The target is the competence protein TfoX from Burkholderiales. The site is mainly a helical surface near its C-terminus, where small and hydrophobic side chains lie among acidic ones.

Target sequence: MPIRRPPKPSTTPRPAGEPALAVLPGLGPRSQAMLAAAGIPDLATLRRLGAVVAYARVKRNDPRASLNLLWGIEAALTGLPWQTVAREHRTSLLLALDALEDPKSPRQ

Starting minibinder, with 70 residues and three helices: NLVEEIERLMDEAQRILERLGKSESSIESFIRNFAYHVYRLLRFEDVSDRILKKIIRILRFIIEELRKLQ

Structure prediction before any mutation:
């Protein structure tokens, strides 16, 4: 069985009357504003980029962005509690972030 | 080569998970999430040797922890 396949999204969504960003539990209005300022104004864009790329864009735009945002985005995209993400999946997320931000230019 | 070592370690981790069955859902969840992010990285083809070595160290740690559960 492949160990790299993410689970399918839940079929029990949040109430349909909320904006797309408001269906992101763990992401309050400040976090949604930071995402929007980084060019990520809706859930469809966030899902396409994934949590690591999205967080990296926000961090580049606002260096004071905290890791709580990274855990919140991953939690929203996976349906996991943010505490579970922060405790059990942070190594995976920080590795991916480190790789994404690693300079590709050869250095001595 | 480092990518071949990663693939070998992923295969070993998968084999141990299959032998453990359904008894370690939180560890299995971590490993599946880790593997998901690693394979996404490897598809970028811009992953430095520093990061590949880091992945290998983490995989070796995972395998050591899985072996304690057997």
């Amino acid at each position: 069985m492949p160990i790299r396949r993410p689970p399918k999204p839940s079929t029990t969504p949040r109430p349909a009357g909320e904006p797309a960003l408001a269906v992101l539990p763990g992401l309050g209005p400040r976090s949604q504003a930071m995402l929007a300022a980084a060019g990520i104004p809706d859930l469809a864009t966030l899902r396409r980029l994934g949590a690591v790329v999205a967080y990296a864009r926000v961090k580049r735009n606002d260096p004071r962005a905290s890791l709580n945002l990274l855990w919140g985005i991953e939690a929203a995209l996976t349906g996991l509690p943010w505490q579970t993400v922060a405790r059990e999946h942070r190594t995976s997320l920080l590795l991916a972030l480190d790789a994404l931000e690693d300079p590709k230019s050869p250095r001595q | 080569n480092l990518v071949e070592e990663i693939e070998r370690l992923m295969d070993e981790a998968q084999r141990i998970l299959e032998r453990l069955g359904k008894s370690e859902s939180s560890i299995e969840s971590f490993i599946r999430n880790f593997a998901y992010h690693v394979y996404r990285l490897l598809r970028f083809e811009d992953v430095s040797d520093r990061i590949l070595k880091k992945i290998i160290r983490i995989l070796r740690f995972i395998i050591e922890e899985l072996r304690k559960l057997q």

All structures and changes in binding described here are computed predictions, not measurements. Substitutions always belong to the binder, and each mutant is compared with the parent sequence, meaning the best design so far.

## Mutant 1

Problem: In helix 2, Tyr36 grazes target Pro6 and Leu41 rests on target Ala96 and Ala99. In helix 3, Ile58 meets target Leu95. How do p.Tyr36Lys, p.Leu41Met and p.Ile58Val fare together?

Solution: The mutant ranks far worse. Lys36 forms a salt bridge with target Glu74, Met41 contacts target Ala96 and Leu100, and Val58 keeps its partner. The binder moves, and its Asn33 and His37 lose their hydrogen bonds to Glu74, which may outweigh the new bridge.

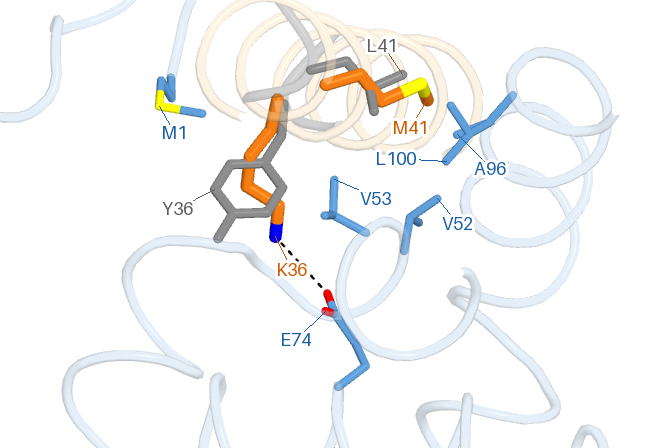
The p.Leu41Met and p.Tyr36Lys substitutions, old side chains gray and new ones orange, with target residues including Glu74, Ala96 and Leu100 in blue. Here and below, any dashes link polar atoms that lie close in one sampled model; the text counts only contacts that most of the models share.

## Mutant 2

Problem: Leu41 covers target Ala96 and Ala99, while loop residue Asp46 lies against target Lys104. What follows from p.Leu41Met with p.Asp46Ile?

Solution: The pair scores below the parent sequence. Met41 trades target Ala99 for Leu100, and Ile46 finds no stable partner. The binder resettles, losing the links from its Asn33 to target Glu74 and its Arg50 to target Asp98, a likely cost.

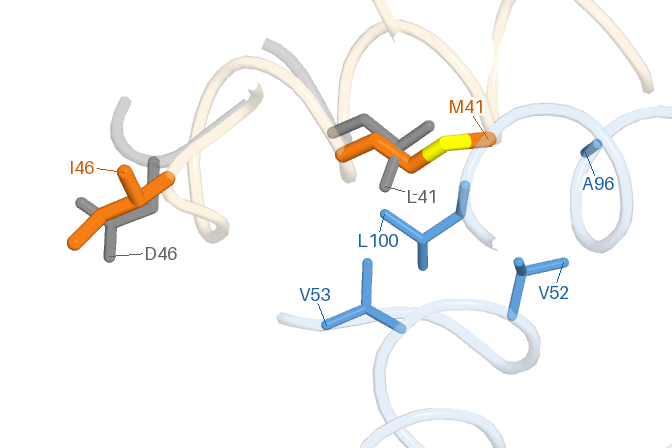
The p.Leu41Met and p.Asp46Ile substitutions with target Val52, Val53, Ala96 and Leu100.

## Mutant 3

Problem: In helix 2, Phe30 sits on target Thr91 and Ile31 brushes target Ile3, while loop residue Asp46 meets target Lys104. What do p.Phe30Gln, p.Ile31Val and p.Asp46Ile do?

Solution: They are predicted to be highly damaging. Gln30 contacts target Glu88, Val31 has no lasting contact, and Ile46 reaches target Pro106. Binder Asn33 switches its hydrogen bonding from target Glu74 to His89 and Ser92. Losing the aromatic packing at Thr91 plausibly contributes.

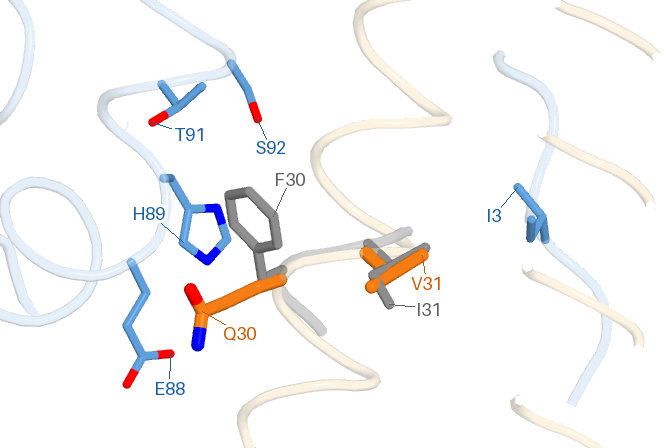
The p.Phe30Gln and p.Ile31Val substitutions with target Ile3, Glu88 and Thr91.

## Mutant 4

Problem: Along helix 2, Ser26 skims target Glu88, Phe30 meets target Thr91, and Leu41 covers target Ala96 and Ala99. Where does a mutant with p.Ser26Arg, p.Phe30Gln and p.Leu41Met rank?

Solution: It ranks far worse, and cannot be placed reliably on the target. Altering two hydrophobic contacts at once may be responsible.

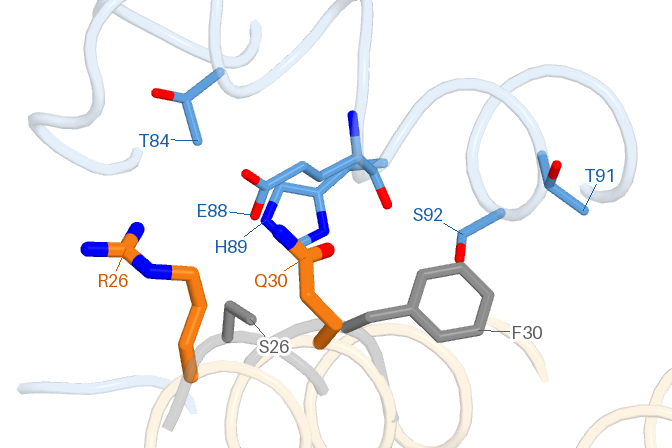
The p.Phe30Gln and p.Ser26Arg substitutions with target Glu88, His89 and Thr91.

## Mutant 5

Problem: In helix 2, Phe34 presses against target Ser92 and Leu95, whereas Phe44 has no regular partner. What is the effect of p.Phe34Leu and p.Phe44Leu?

Solution: The mutant scores far below the parent sequence, and its binding position is uncertain. Leucine is still hydrophobic, but may not fill the space left by the broad Phe34 ring.

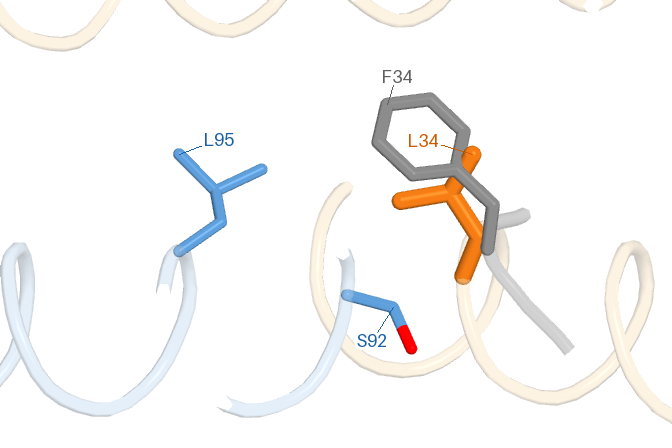
The p.Phe34Leu substitution with target Ser92 and Leu95.

## Mutant 6

Problem: Gln14 in helix 1 leans on target Ile3. In helix 2, Ser26 skims target Glu88 and Arg32 lacks a stable contact. How do p.Gln14Tyr, p.Ser26Arg and p.Arg32Ser fare?

Solution: The combination is predicted to be advantageous and becomes the parent sequence. Arg26 forms a salt bridge with target Glu88, despite the positive target Arg87 nearby. Tyr14 only grazes target Ile3 and Arg4, and Ser32 remains unengaged. Arginine's long reach to the acid is a plausible benefit, but no substitution is tested alone.

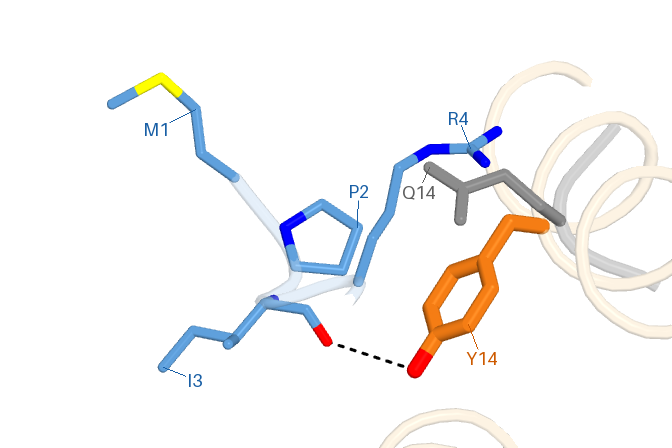
The p.Gln14Tyr substitution with target Met1, Pro2, Ile3 and Arg4.

## Mutant 7

Problem: Asn33 in helix 2 hydrogen-bonds to target Glu74 and touches target His89, while loop residue Glu45 meets target Leu100. What happens with p.Asn33Asp and p.Glu45Leu?

Solution: The mutant ranks far worse, with no dependable bound structure. Aspartate lacks asparagine's hydrogen-bond donor and would probably repel Glu74.

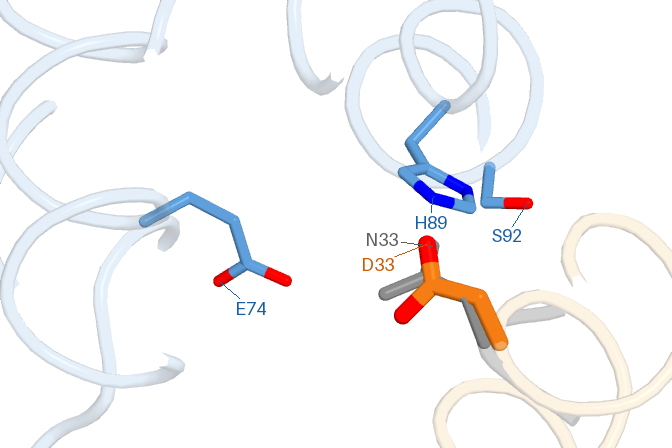
The p.Asn33Asp substitution with target Glu74, His89 and Ser92.

## Mutant 8

Problem: Glu28 in helix 2 has no regular partner. Lys54 in helix 3 lies along target Leu95 and pairs with target Asp98. How do p.Glu28Phe and p.Lys54Tyr score?

Solution: They score far below the parent sequence, leaving the binder's placement unresolved. Tyrosine cannot replace lysine's positive charge, so a lost salt bridge is one likely cause.

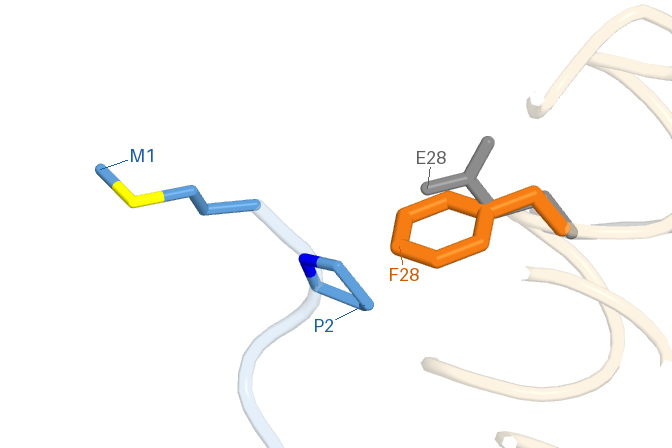
The p.Glu28Phe substitution with target Met1 and Pro2.

## Mutant 9

Problem: Glu7 in helix 1 forms a salt bridge with target Arg5. In helix 2, Ser29 brushes target His89 and Phe30 meets target Thr91. What do p.Glu7Leu, p.Ser29Ala and p.Phe30Ser bring?

Solution: The set is predicted to be severely damaging, and no reliable complex emerges. Removing the charge pair, the aromatic packing or both could explain this.

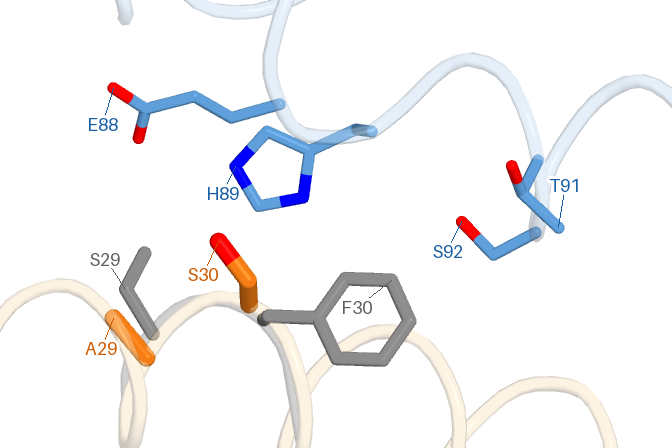
The p.Phe30Ser and p.Ser29Ala substitutions with target Glu88, His89, Thr91 and Ser92.

## Mutant 10

Problem: Arg26 pairs with target Glu88 near target Arg87, while Asp11 in helix 1 and Glu28 in helix 2 lack stable contacts. How do p.Asp11Arg, p.Arg26Lys and p.Glu28Arg rank?

Solution: Together they rank far worse. None of the new side chains holds a contact, the binder moves, and its Asn33 loses the bond to target Glu74. Positive charge at position 26 does not guarantee the salt bridge, though the two charge reversals may also disturb docking.

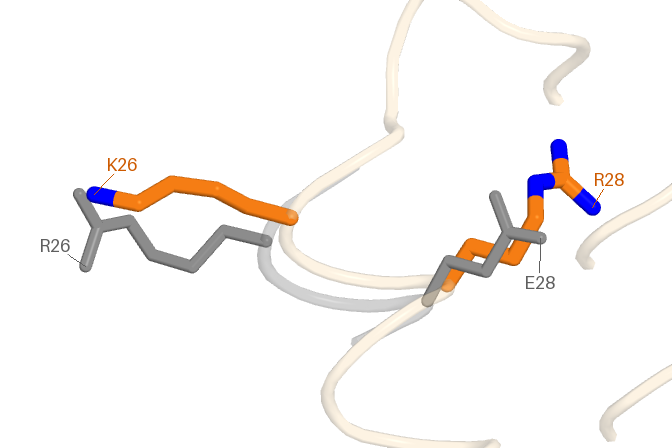
The p.Arg26Lys and p.Glu28Arg substitutions, with no target residue near enough to draw.

## Mutant 11

Problem: Val38 in helix 2 lightly contacts target Leu95, and Ile51 in helix 3 nestles against target Asp98, Ala99 and Asp102. What follows from p.Val38Asn and p.Ile51Met?

Solution: The mutant scores far below the parent sequence and has no clear docking position. A polar amide and a flexible methionine may suit this surface less well than compact, branched hydrophobic groups.

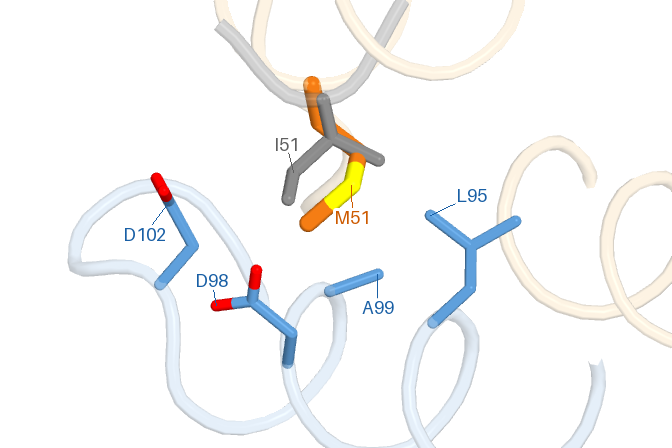
The p.Ile51Met substitution with target Leu95, Asp98, Ala99 and Asp102.

## Mutant 12

Problem: Tyr14 grazes target Ile3 and Arg4, Arg26 pairs with target Glu88, and Asn33 engages target Glu74 and His89. What do p.Tyr14Asn, p.Arg26Ser and p.Asn33Ser do?

Solution: They are predicted to be strongly damaging. Asn14 has no lasting partner, Ser26 only skims Glu88, and Ser33 stays against His89 but bonds to target Ser92. Both serines seem too short to hold the target's glutamates.

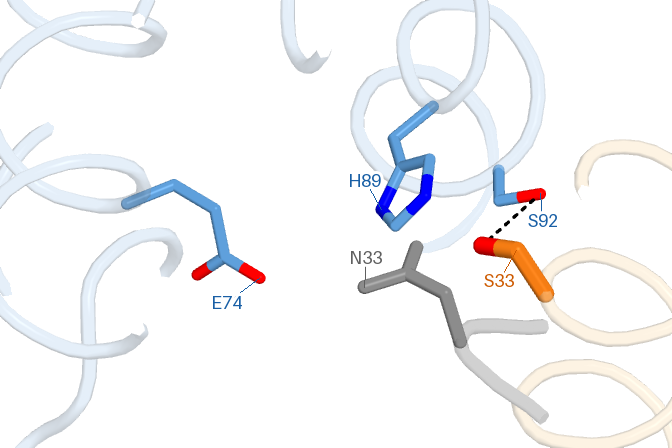
The p.Asn33Ser substitution with target Glu74, His89 and Ser92.

## Mutant 13

Problem: Glu7 pairs with target Arg5, and Leu41 covers target Ala96 and Ala99. How does p.Glu7Phe with p.Leu41Met compare?

Solution: This pair ranks far worse. Phe7 is unengaged and Met41 meets target Ala96 and Leu100. As the binder repositions, its Arg26 and Asn33 lose their bonds to target Glu88 and Glu74. Every Met41 mutant ranks worse, suggesting a poor fit over the alanines, although each carries other substitutions.

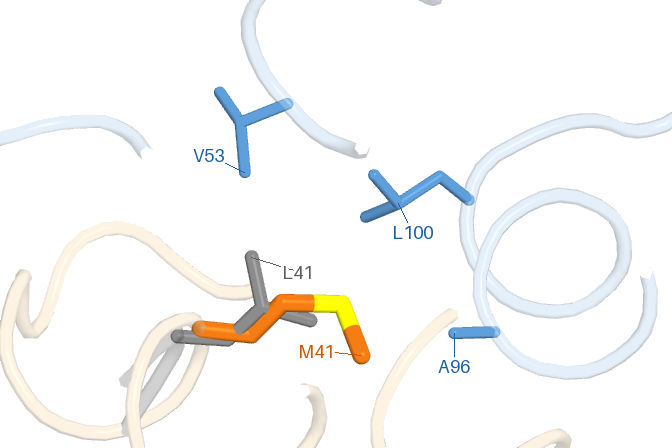
The p.Leu41Met substitution with target Val53, Ala96 and Leu100.

## Mutant 14

Problem: Glu7 bridges to target Arg5, and Glu45 rests on target Leu100. What is predicted for p.Glu7Ala and p.Glu45Ser?

Solution: The mutant scores far below the parent sequence, without a trustworthy bound arrangement. The shorter, neutral side chains probably give up both contacts.

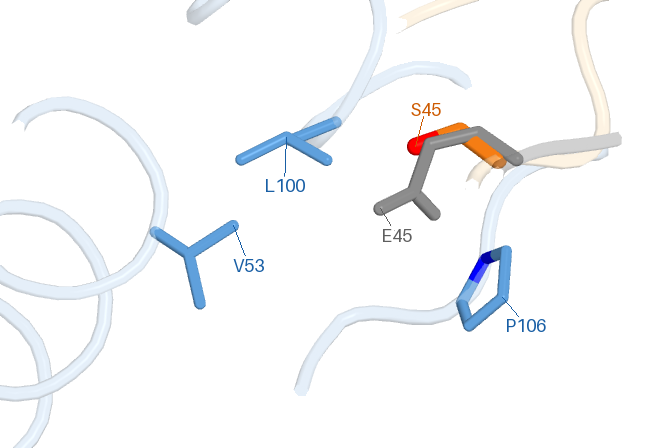
The p.Glu45Ser substitution with target Val53, Leu100 and Pro106.

## Mutant 15

Problem: In helix 1, Asp11 has no regular partner and Tyr14 brushes target Ile3 and Arg4. How do p.Asp11Arg and p.Tyr14Phe fare?

Solution: They are predicted to be very damaging, and the binder's position is uncertain. The old contacts do not explain this, though Arg11 might be repelled by the target's arginine-bearing N-terminus.

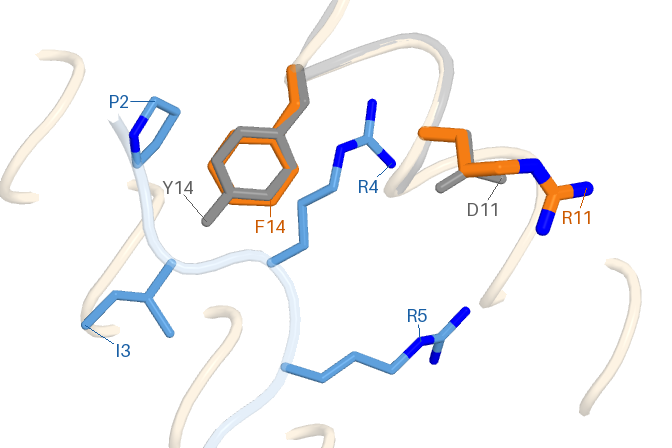
The p.Tyr14Phe and p.Asp11Arg substitutions with target Pro2, Ile3, Arg4 and Arg5.

## Mutant 16

Problem: Glu7 pairs with target Arg5, and Arg50 in helix 3 with target Asp98 and Asp102. What results from p.Glu7Arg and p.Arg50Ala?

Solution: The mutant ranks far worse and docks in another way. Arg7 holds no contact, and Ala50 scarcely reaches Asp102. Losing complementary charges in two places is the likely reason.

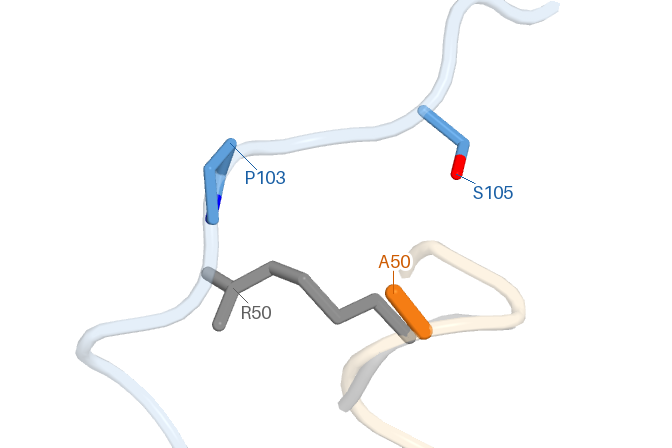
The p.Arg50Ala substitution with target Pro103 and Ser105.

## Mutant 17

Problem: In the parent sequence, Phe44 at the end of helix 2 grazes target Pro9, and loop residue Asp46 has a backbone hydrogen bond with target Ser105. How do p.Phe44Tyr and p.Asp46Ile score?

Solution: They score above the parent sequence and are kept. The binder adjusts its position, with Ile46 against target Pro106 and Tyr44 lacking a stable contact. Hydrophobic packing against proline may help, but Ile46 also appears in mutants 2 and 3, so any benefit seems to depend on the accompanying substitutions.

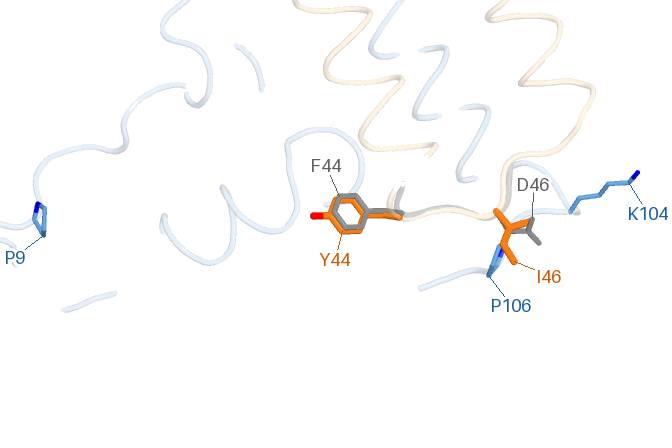
The p.Asp46Ile and p.Phe44Tyr substitutions with target Pro9, Lys104 and Pro106.

## What the predictions favor

Mutant 17 is the best design and ranks far better than the start, with a confidently predicted interface. It carries p.Gln14Tyr, p.Ser26Arg, p.Arg32Ser, p.Phe44Tyr and p.Asp46Ile.

Final sequence: NLVEEIERLMDEAYRILERLGKSESRIESFISNFAYHVYRLLRYEIVSDRILKKIIRILRFIIEELRKLQ

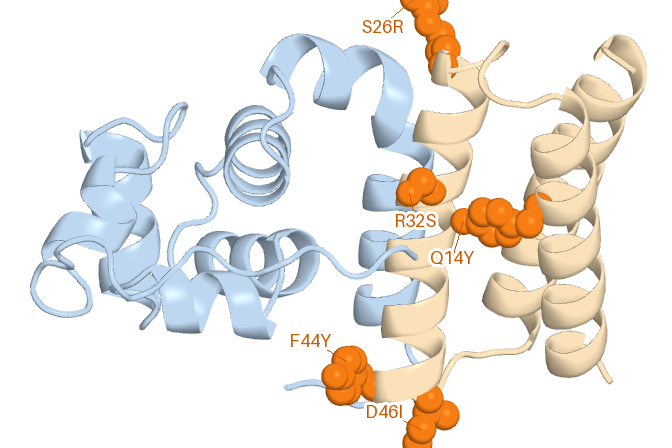
The final complex, with the target pale blue, the binder pale orange and side chains that differ from the start as orange spheres.

Because substitutions come in groups, preferences at single positions are inferences. The predictions favor a hydrophobic center on binder helices 2 and 3. Aromatic Phe30 and Phe34 cover target Thr91, Ser92 and Leu95, while branched Leu41, Ile51 and Ile55 cover target Leu95, Ala96 and Ala99. In the loop, Ile46 extends this packing to target Pro106.

Around that center, they favor hydrogen-bond donors and positive charges facing the target's acids: Asn33 and His37 for target Glu74, Arg26 for target Glu88, Arg50 for target Asp98 and Asp102, and Lys54 for target Asp98. Helix 1 appears best left acidic at Glu7 and Asp11, with Glu7 facing target Arg5.

The predictions argue against removing the rings at binder positions 30 and 34, placing methionine at 41 or 51, shortening or acidifying Asn33, and giving up the surrounding salt bridges.